The target is a bacterial HicB family protein.

Target sequence: MKEYKGYTATIEVADDVLHGEIIGIRDVVTFEADSIPELQRAFEDSVDDYLEFCASEGVKPGKSFSGQFIIRTTPDLHRRVHSAAATAGESVNAWVAQILERETVK

Starting binder sequence: SPFFRQTTFTLPDGSRATVSLRLLDDDDKPLPRESLDVYYDPKTKEFIIAVGKKADAKDPKSPQAEVALKPGETLTLDITDEDGQPYRFRLRVR

Here is the predicted structure of the unmutated complex.
């Protein structure tokens, strides 16, 4: 999906219908359509409706993914990750990020 | 911040409609595990909104609440989840 107003969405096909869901927020915002162009329009309408509804209710809308999160792990794993990154000539963040990219590619 | 659940549909005439459900309870309460099923009846031009499922397993499709809303309408709905926790929702159709 093309990004809209700082939101992104995933696509799933079920029962001959395209389903989309906004990711990176706690709220659940979904939309559906019969084609990719229609799904992009439904996505944009969903974002506009979500923002309007949040405003009318006096609540802050969910924020998009920042690309930052905290992992709490064991001291031993932390040490092993640090060593692996150093051996690869990379920062811990870079080394972990490439592994996460590899494991989350569809 | 309250939990929102929102779904946008494309209707047979090509227009779009959005059904929104806002949890009105305090943030400290655990999020409900409620299902939300939405149907459009073109004869009545209403959205039928089914929220939650009864704990009775005899009919797993039986909702705790089923309401009909027209575009532009809003409704406050009270349900009880499978664990006996009460929840209050605001439903809106646009």
């Amino acid at each position: 999906m093309k990004e809209y107003k700082g939101y992104t969405a995933t696509i799933e096909v079920a029962d001959d219908v395209l389903h989309g869901e906004i990711i990176g927020i706690r709220d659940v915002v979904t939309f559906e359509a019969d084609s990719i162009p229609e799904l992009q329009r439904a996505f944009e309408d969903s974002v506009d409706d979500y923002l309007e509804f949040c405003a009318s209710e006096g609540v802050k809308p969910g924020k998009s993914f920042s690309g930052q999160f905290i992992i709490r792990t064991t001291p031993d794993l932390h040490r092993r990750v640090h060593s692996a990154a150093a051996t690869a000539g990379e920062s811990v963040n870079a080394w972990v990020a490439q592994i996460l990219e590899r494991e989350t590619v569809k | 911040s309250p939990f929102f659940r929102q779904t946008t549909f494309t209707l047979p005439d090509g227009s779009r409609a959005t059904v929104s459900l806002r949890l009105l309870d305090d943030d400290d309460k655990p999020l409900p595990r409620e299902s939300l099923d939405v149907y459009y009846d073109p004869k009545t031009k209403e959205f039928i909104i089914a929220v939650g499922k009864k704990a009775d397993a005899k009919d797993p499709k039986s909702p705790q609440a089923e309401v009909a809303l027209k575009p532009g309408e809003t409704l406050t709905l009270d349900i009880t989840d499978e664990d006996g926790q009460p929840y209050r929702f605001r439903l809106r159709v646009r």

All structures and effects on binding described here are computed predictions, not laboratory measurements.

## Mutant 1: positions 4 and 37

Changing the binder's phenylalanine 4 to isoleucine and aspartate 37 to glutamine is predicted to be highly favorable for binding. In the first strand, Ile4 does what the aromatic residue does: it rests against target Asp27, Tyr50 and Phe53 and pairs its backbone with target Val28. Position 37, in the third strand, has no lasting contact in either form.

Elsewhere, binder Ser1 gains a hydrogen bond to target Arg26, and binder Arg33 a salt bridge to target Glu21. Isoleucine's preference for strands may help, as may removing a negative charge from the partner of an acidic target, but the effects cannot be separated. This mutant becomes the working design.

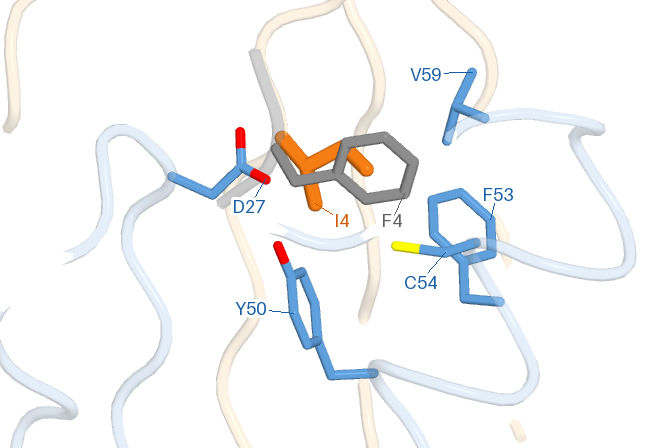
Phenylalanine 4 to isoleucine, with the old side chain gray, the new one orange, and target Asp27, Tyr50, Phe53, Cys54 and Val59 blue. Each close-up shows one of several predicted models, with close polar atoms joined by dashes; the text goes by what most predictions agree on, which may be fewer bonds.

## Mutant 2: positions 2 and 6

Following mutation of proline 2 to arginine and glutamine 6 to glutamate, the binder is predicted to bind much more weakly than the working design. Gln6, in the first strand, lies against target Val29, Asp49 and Tyr50 and hydrogen bonds to Ser46. Glutamate keeps the strand pairing but loses Val29 and Ser46, plausibly because it lacks the amide's hydrogen bond donor and is repelled by Asp49.

In the opening loop, Arg2 trades proline's contact with target Val59 for a backbone hydrogen bond to target Arg26, bringing positive charges together. Either mutation could be responsible, and neither is kept.

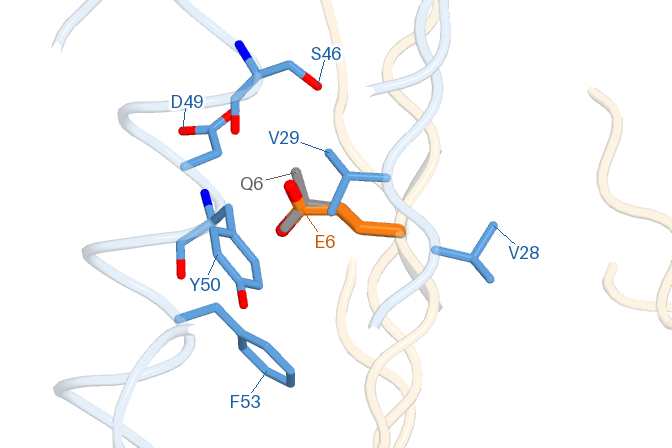
Glutamine 6 to glutamate among target Val28, Val29, Ser46, Asp49, Tyr50 and Phe53.

## Mutant 3: position 9

The phenylalanine 9 to isoleucine variant is about equal to the working design in predicted binding. Either side chain at this first-strand position only grazes target Glu32, so the ring appears to add little here. Phe9 stays.

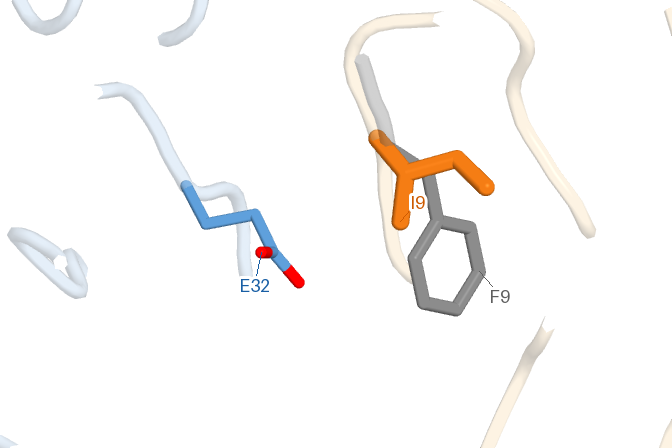
Phenylalanine 9 to isoleucine beside target Glu32.

## Mutant 4: positions 6 and 20

Modeling suggests that glutamine 6 to tyrosine with serine 20 to glutamine greatly loosens binding relative to the working design. The mutant cannot be placed reliably on the target, so its contacts are unknown. Tyrosine may be too bulky for the site where Gln6 bonds to target Ser46 and Tyr50, and glutamine may crowd target Phe53, which the small Ser20 meets from the second strand. Both mutations are dropped.

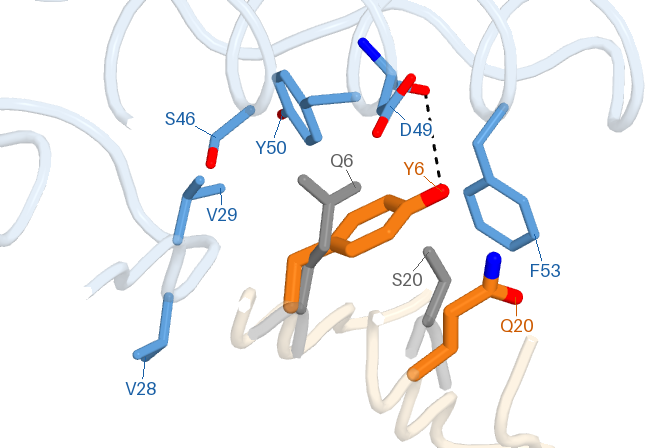
Glutamine 6 to tyrosine and serine 20 to glutamine, with target Val28, Val29, Ser46, Asp49, Tyr50 and Phe53.

## Mutant 5: position 6

The short version for glutamine 6 to lysine: much worse binding is expected. Lysine preserves the backbone pairing with target Val28 and Thr30 and forms a salt bridge to Asp49, but gives up glutamine's hydrogen bonds to Ser46 and the Tyr50 backbone. Binder Thr18 also loses its bond to target Asp49, and binder Arg92 its bridge to target Glu52. A complementary charge seems a poor substitute for a well-fitted amide, and Gln6 remains.

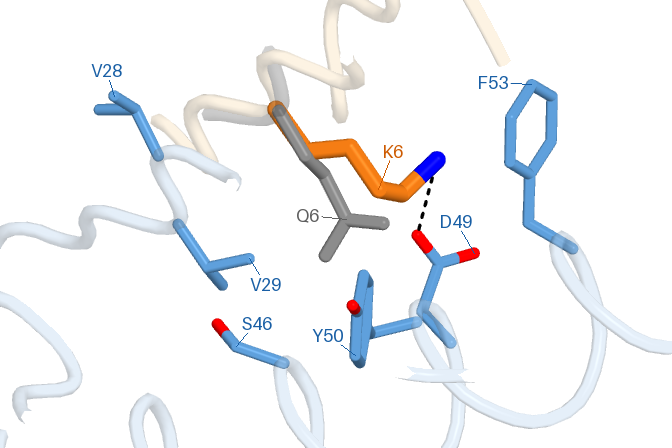
Glutamine 6 to lysine among target Val28, Val29, Ser46, Asp49, Tyr50 and Phe53.

## Mutant 6: positions 18 and 92

Introduced together, threonine 18 to valine and arginine 92 to leucine are a large setback for predicted binding. Valine lacks the hydroxyl with which Thr18, in the second strand, bonds to target Asp49. Leu92, in the seventh strand, still meets target Phe53 but loses arginine's salt bridge to Glu52 and hydrogen bond to Ser56. Binder Arg16 also loses contacts with target Glu38 and Arg41.

Both mutations deprive the target's acidic helix of polar partners, a likely cause, though their shares are unknown. Neither is kept.

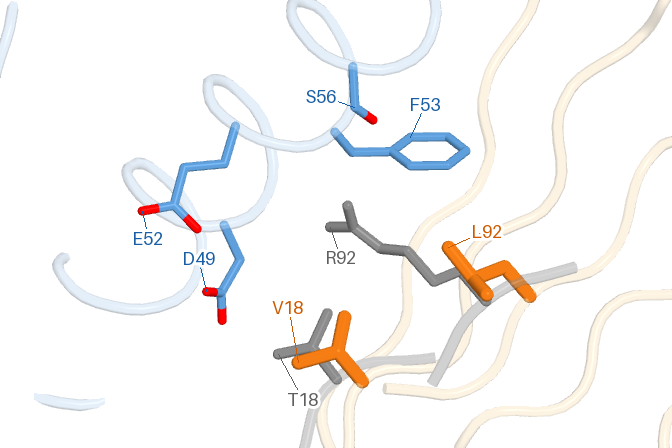
Arginine 92 to leucine and threonine 18 to valine, with target Asp49, Glu52, Phe53 and Ser56.

## Mutant 7: positions 3 and 22

Changing phenylalanine 3 to threonine and arginine 22 to methionine has essentially no computed effect on binding. In the opening loop, Phe3 leans on target Arg26 and Val28, whereas threonine only brushes Arg26 and Asp27. In the second strand, Met22 loses arginine's polar bonds to target Glu57 but still lies along Phe53 and Glu57, and reaches Val59. The lost contacts may be minor, or new packing may offset them. The working design is unchanged.

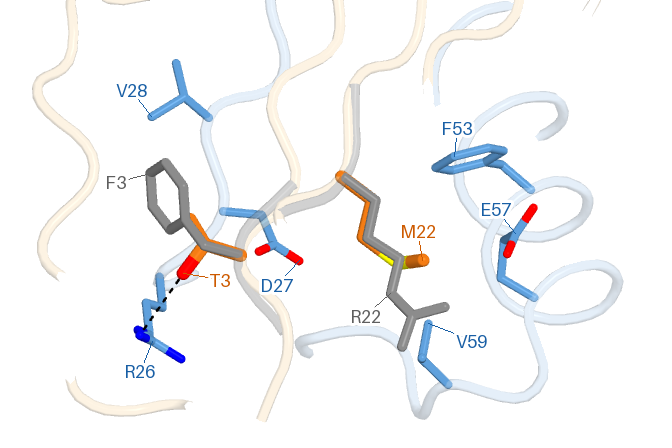
Arginine 22 to methionine and phenylalanine 3 to threonine, with target Arg26, Asp27, Val28, Phe53, Glu57 and Val59.

## Mutant 8: position 74

Following mutation of threonine 74 to valine, the binder is predicted to bind more strongly. Neither residue, in the sixth strand, is in regular contact with the target. Binder Thr10 and Arg92 gain hydrogen bonds to the backbones of target Glu32 and Asp49, respectively, while binder Phe3 leaves target Arg26. The benefit is presumably indirect, perhaps arising in the binder's own sheet. Val74 joins the working design.

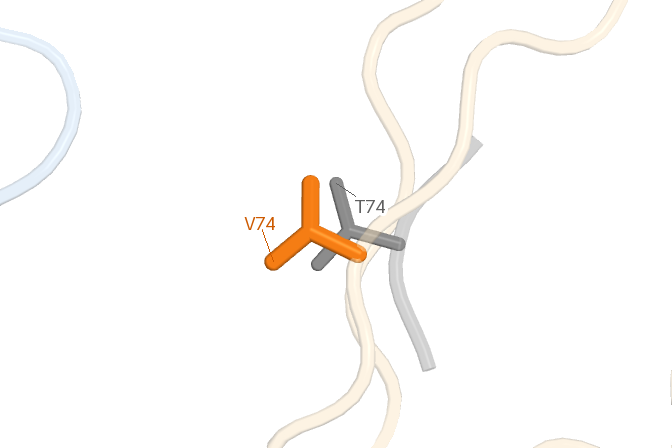
Threonine 74 to valine, with no target residue close enough to draw.

## Mutant 9: position 62

The serine 62 to aspartate variant is predicted to be a far weaker binder than the working design. Ser62 sits in a loop with no persistent target contact, and the mutant yields no dependable arrangement of the complex. Contacts do not explain the loss, though the added charge might disturb the loop or disfavor an acidic partner. Ser62 stays.

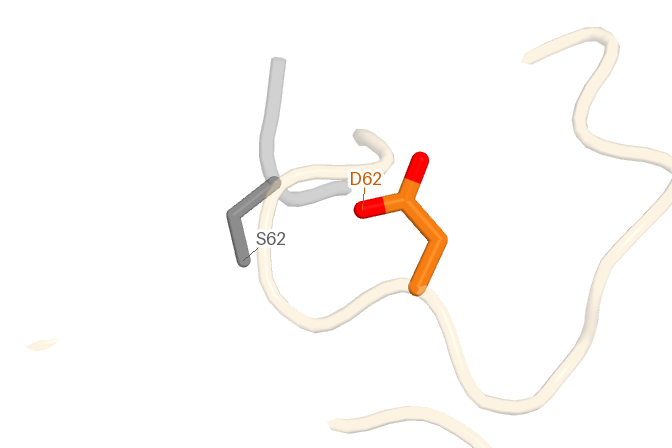
Serine 62 to aspartate, laid onto the earlier design's pose, with no target residue near enough to show.

## Mutant 10: position 9

Modeling suggests that phenylalanine 9 to isoleucine, now made in the design carrying Val74, greatly loosens binding. Here Phe9 rests against target Glu32, while the isoleucine mutant has no reliable placement. The same mutation is neutral in mutant 3, so its effect may depend on the background or reflect uncertainty in the prediction. It is not adopted.

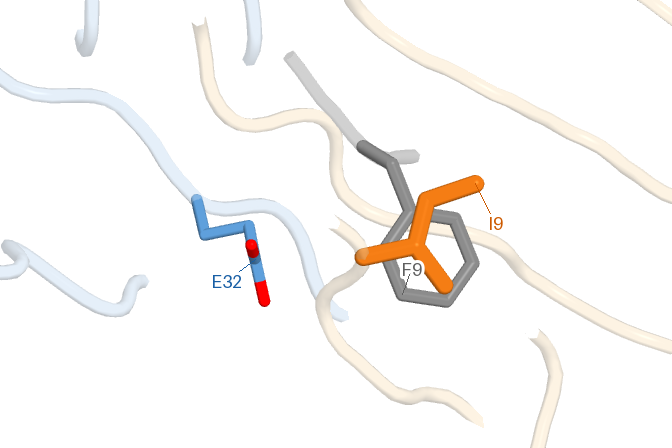
Phenylalanine 9 to isoleucine, laid onto the earlier design's pose beside target Glu32.

## Mutant 11: position 64

In brief, for glutamine 64 to arginine: little change in binding is expected. Neither side chain engages the target steadily from this fifth-strand position. Extra positive charge without a partner appears to bring nothing, and the working design keeps Gln64.

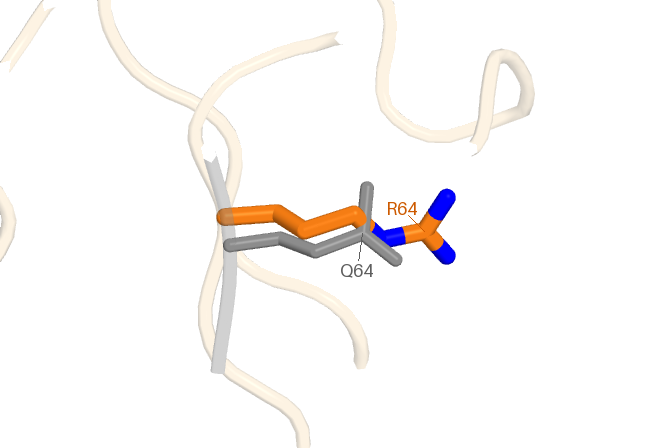
Glutamine 64 to arginine, with no target residue close enough to draw.

## Mutant 12: position 92

Introduced alone, arginine 92 to glutamine is a setback for predicted binding. Arginine bridges to target Glu52, hydrogen bonds to the Asp49 backbone and lies against Phe53, while the shorter, neutral glutamine merely skims Phe53. Binder Gln6 also loses some contact with target Asp49 and Tyr50. New packing by binder Arg16 and Arg94 apparently does not compensate, suggesting that reach and charge matter here. Arg92 is retained.

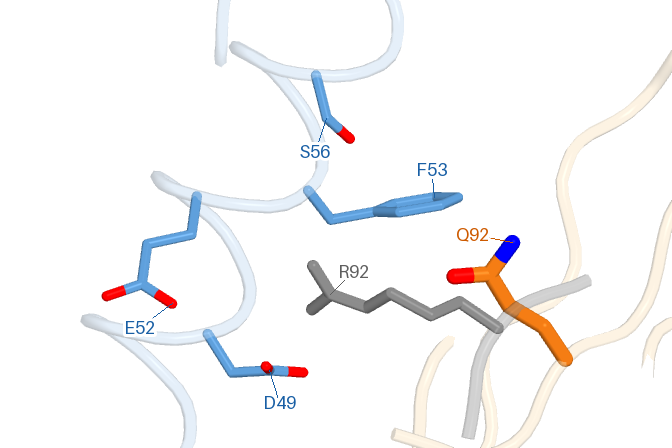
Arginine 92 to glutamine opposite target Asp49, Glu52, Phe53 and Ser56.

## Mutant 13: position 77

Changing leucine 77 to glycine is computed to be favorable for binding. This sixth-strand position has no sustained target contact before or after. Elsewhere, binder Phe3 shifts from target Val28 to Arg26, and binder Arg16 and Arg88 settle against target Asp45 and Glu57, respectively, while binder Thr8 and Thr10 lose hydrogen bonds. Removing the side chain may let the sheet adjust, but these mixed changes give no clear explanation. Gly77 enters the working design.

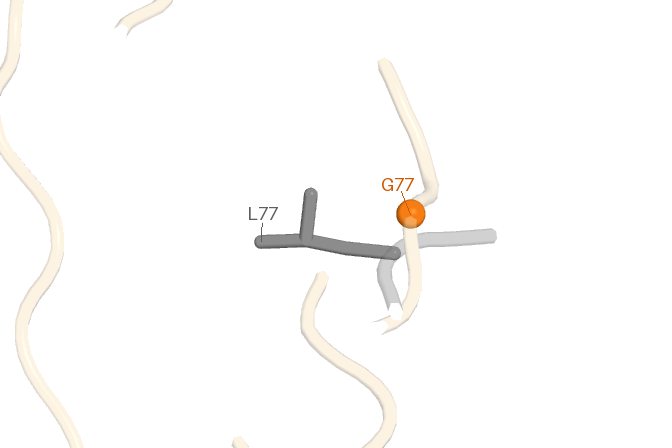
Leucine 77 to glycine, with the old binder laid onto the new pose and no target residue near enough to show.

## Mutant 14: position 9

Following mutation of phenylalanine 9 to glutamate, the binder is predicted to bind about as strongly as before. Glutamate still lies against target Glu32, despite their like charges. Any repulsion may be balanced by new contacts from binder Thr10 to target Glu32 and Ala33, and from binder Arg88 to target Phe53. The mutation is not carried forward.

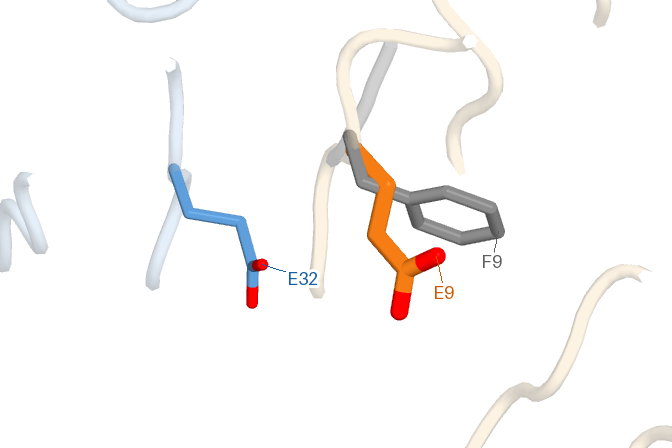
Phenylalanine 9 to glutamate beside target Glu32.

## Mutant 15: positions 7 and 20

The variant combining threonine 7 to leucine and serine 20 to aspartate is predicted to bind far more weakly than the working design. Before mutation, Thr7 in the first strand lightly touches target Thr30, and Ser20 sits against target Phe53. Afterward, no trustworthy complex emerges. Aspartate may be unwelcome beside an aromatic ring on an acidic helix, but leucine could also contribute. Both are discarded.

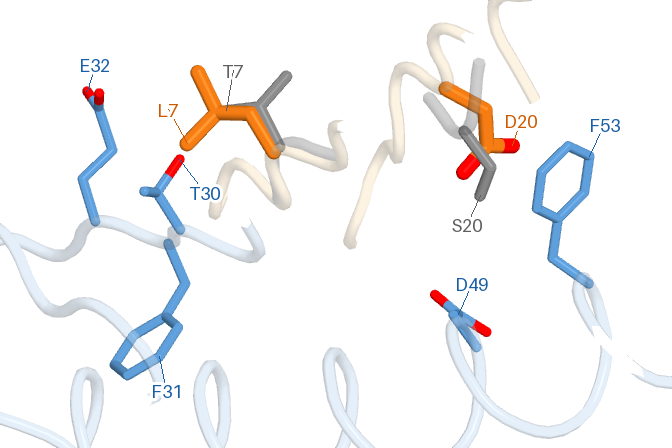
Threonine 7 to leucine and serine 20 to aspartate, with target Thr30, Phe31, Glu32, Asp49 and Phe53.

## Mutant 16: position 94

The modeled complex suggests that arginine 94 to asparagine leaves binding about level with the working design. Arg94 ends the seventh strand and forms salt bridges to target Asp45 and Asp49. Asparagine replaces these with a hydrogen bond to Asp45, while binder Thr8 regains its bond to target Ser46. A neutral polar contact seems sufficient, although Arg94 stays in the working design.

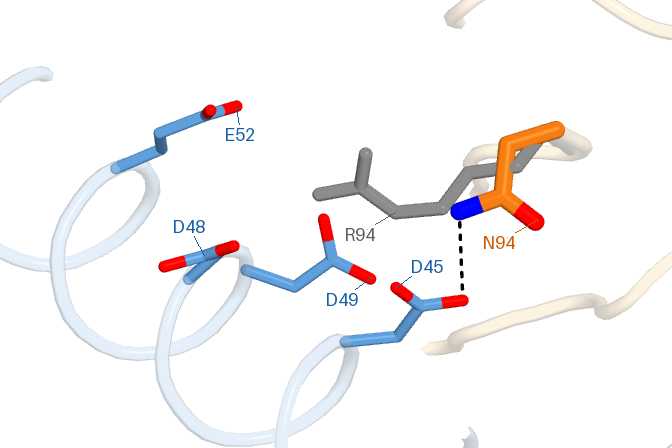
Arginine 94 to asparagine near target Asp45, Asp48, Asp49 and Glu52.

## Mutant 17: position 9

The short version for phenylalanine 9 to leucine: likely no change in predicted binding. Leucine takes over the ring's contact with target Glu32, so aromatic character appears unnecessary. Nearby, target Ser46 exchanges a hydrogen bond with binder Gln6 for one with binder Thr8. Phe9 remains.

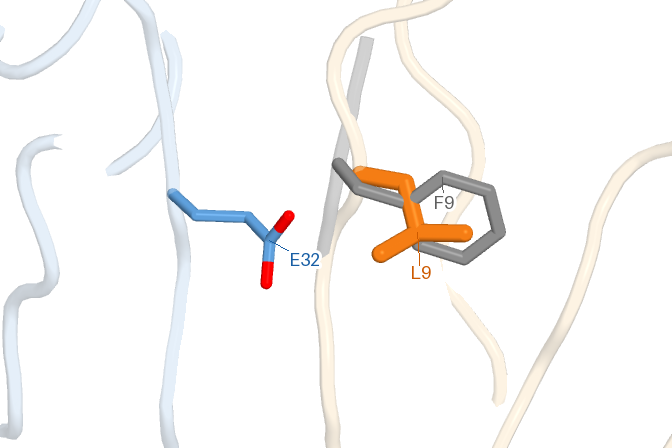
Phenylalanine 9 to leucine beside target Glu32.

## Mutant 18: position 94

Introduced into the working design, arginine 94 to threonine is a large setback for predicted binding. The salt bridges to target Asp45 and Asp49 disappear, and threonine makes no stable contact in their place. Binder Pro2, Arg5 and Gln6 also lose hydrogen bonds to the target. Since asparagine is tolerated, lost charge alone is an unlikely cause; the short, branched threonine may simply fail to reach Asp45. Arg94 is kept.

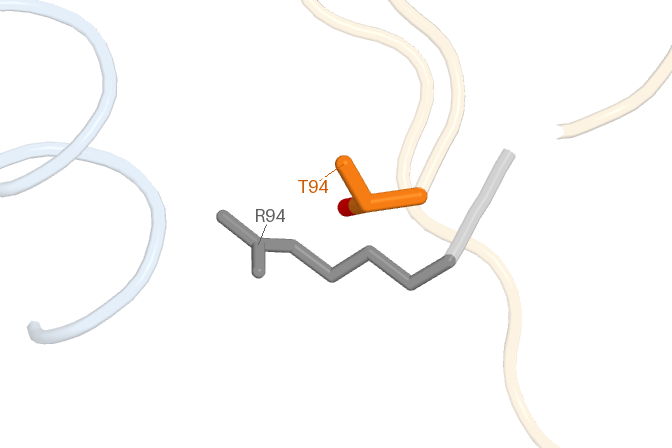
Arginine 94 to threonine, with the old binder laid onto the new pose and no target residue close enough to draw.

## The resulting design

The best design is mutant 13, which carries phenylalanine 4 to isoleucine, aspartate 37 to glutamine, threonine 74 to valine and leucine 77 to glycine. Its predicted binding is far better than that of the starting binder, and its interface is modeled with confidence.

Final binder sequence: SPFIRQTTFTLPDGSRATVSLRLLDDDDKPLPRESLQVYYDPKTKEFIIAVGKKADAKDPKSPQAEVALKPGEVLTGDITDEDGQPYRFRLRVR

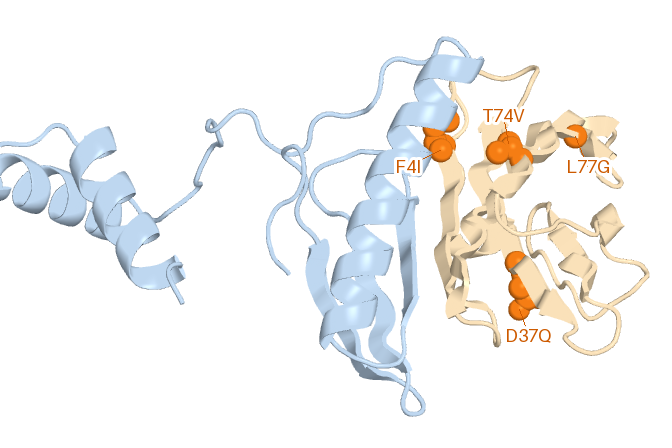
The whole final complex, with the target pale blue, the binder pale orange and side chains that differ from the start as orange spheres.

## What the target asks of a binder

The predictions favor a binder whose first strand pairs, through the backbones of positions 4, 6 and 8, with target Val28, Thr30 and Glu32. A hydrophobic residue at position 4, isoleucine in the best design, meets target Tyr50 and Phe53. Position 6 favors glutamine, bonded to target Ser46 and Tyr50. Lysine there fares much worse, as do the double mutants containing glutamate or tyrosine.

Along the target's acidic helix, the predictions favor hydrogen bond donors and positive charges that reach Asp45, Asp49 and Glu52: arginine at binder position 92, and arginine or asparagine, but not threonine, at 94. Threonine at 18 and a small, neutral serine at 20 are the safer choices, although that evidence comes only from paired mutations.

Binder positions 3 and 22 tolerate a joint change, and position 9 accepts leucine or glutamate, with isoleucine inconsistent. Away from the interface, the predictions favor Val74 and Gly77 and disfavor aspartate at 62, for reasons the contacts leave open.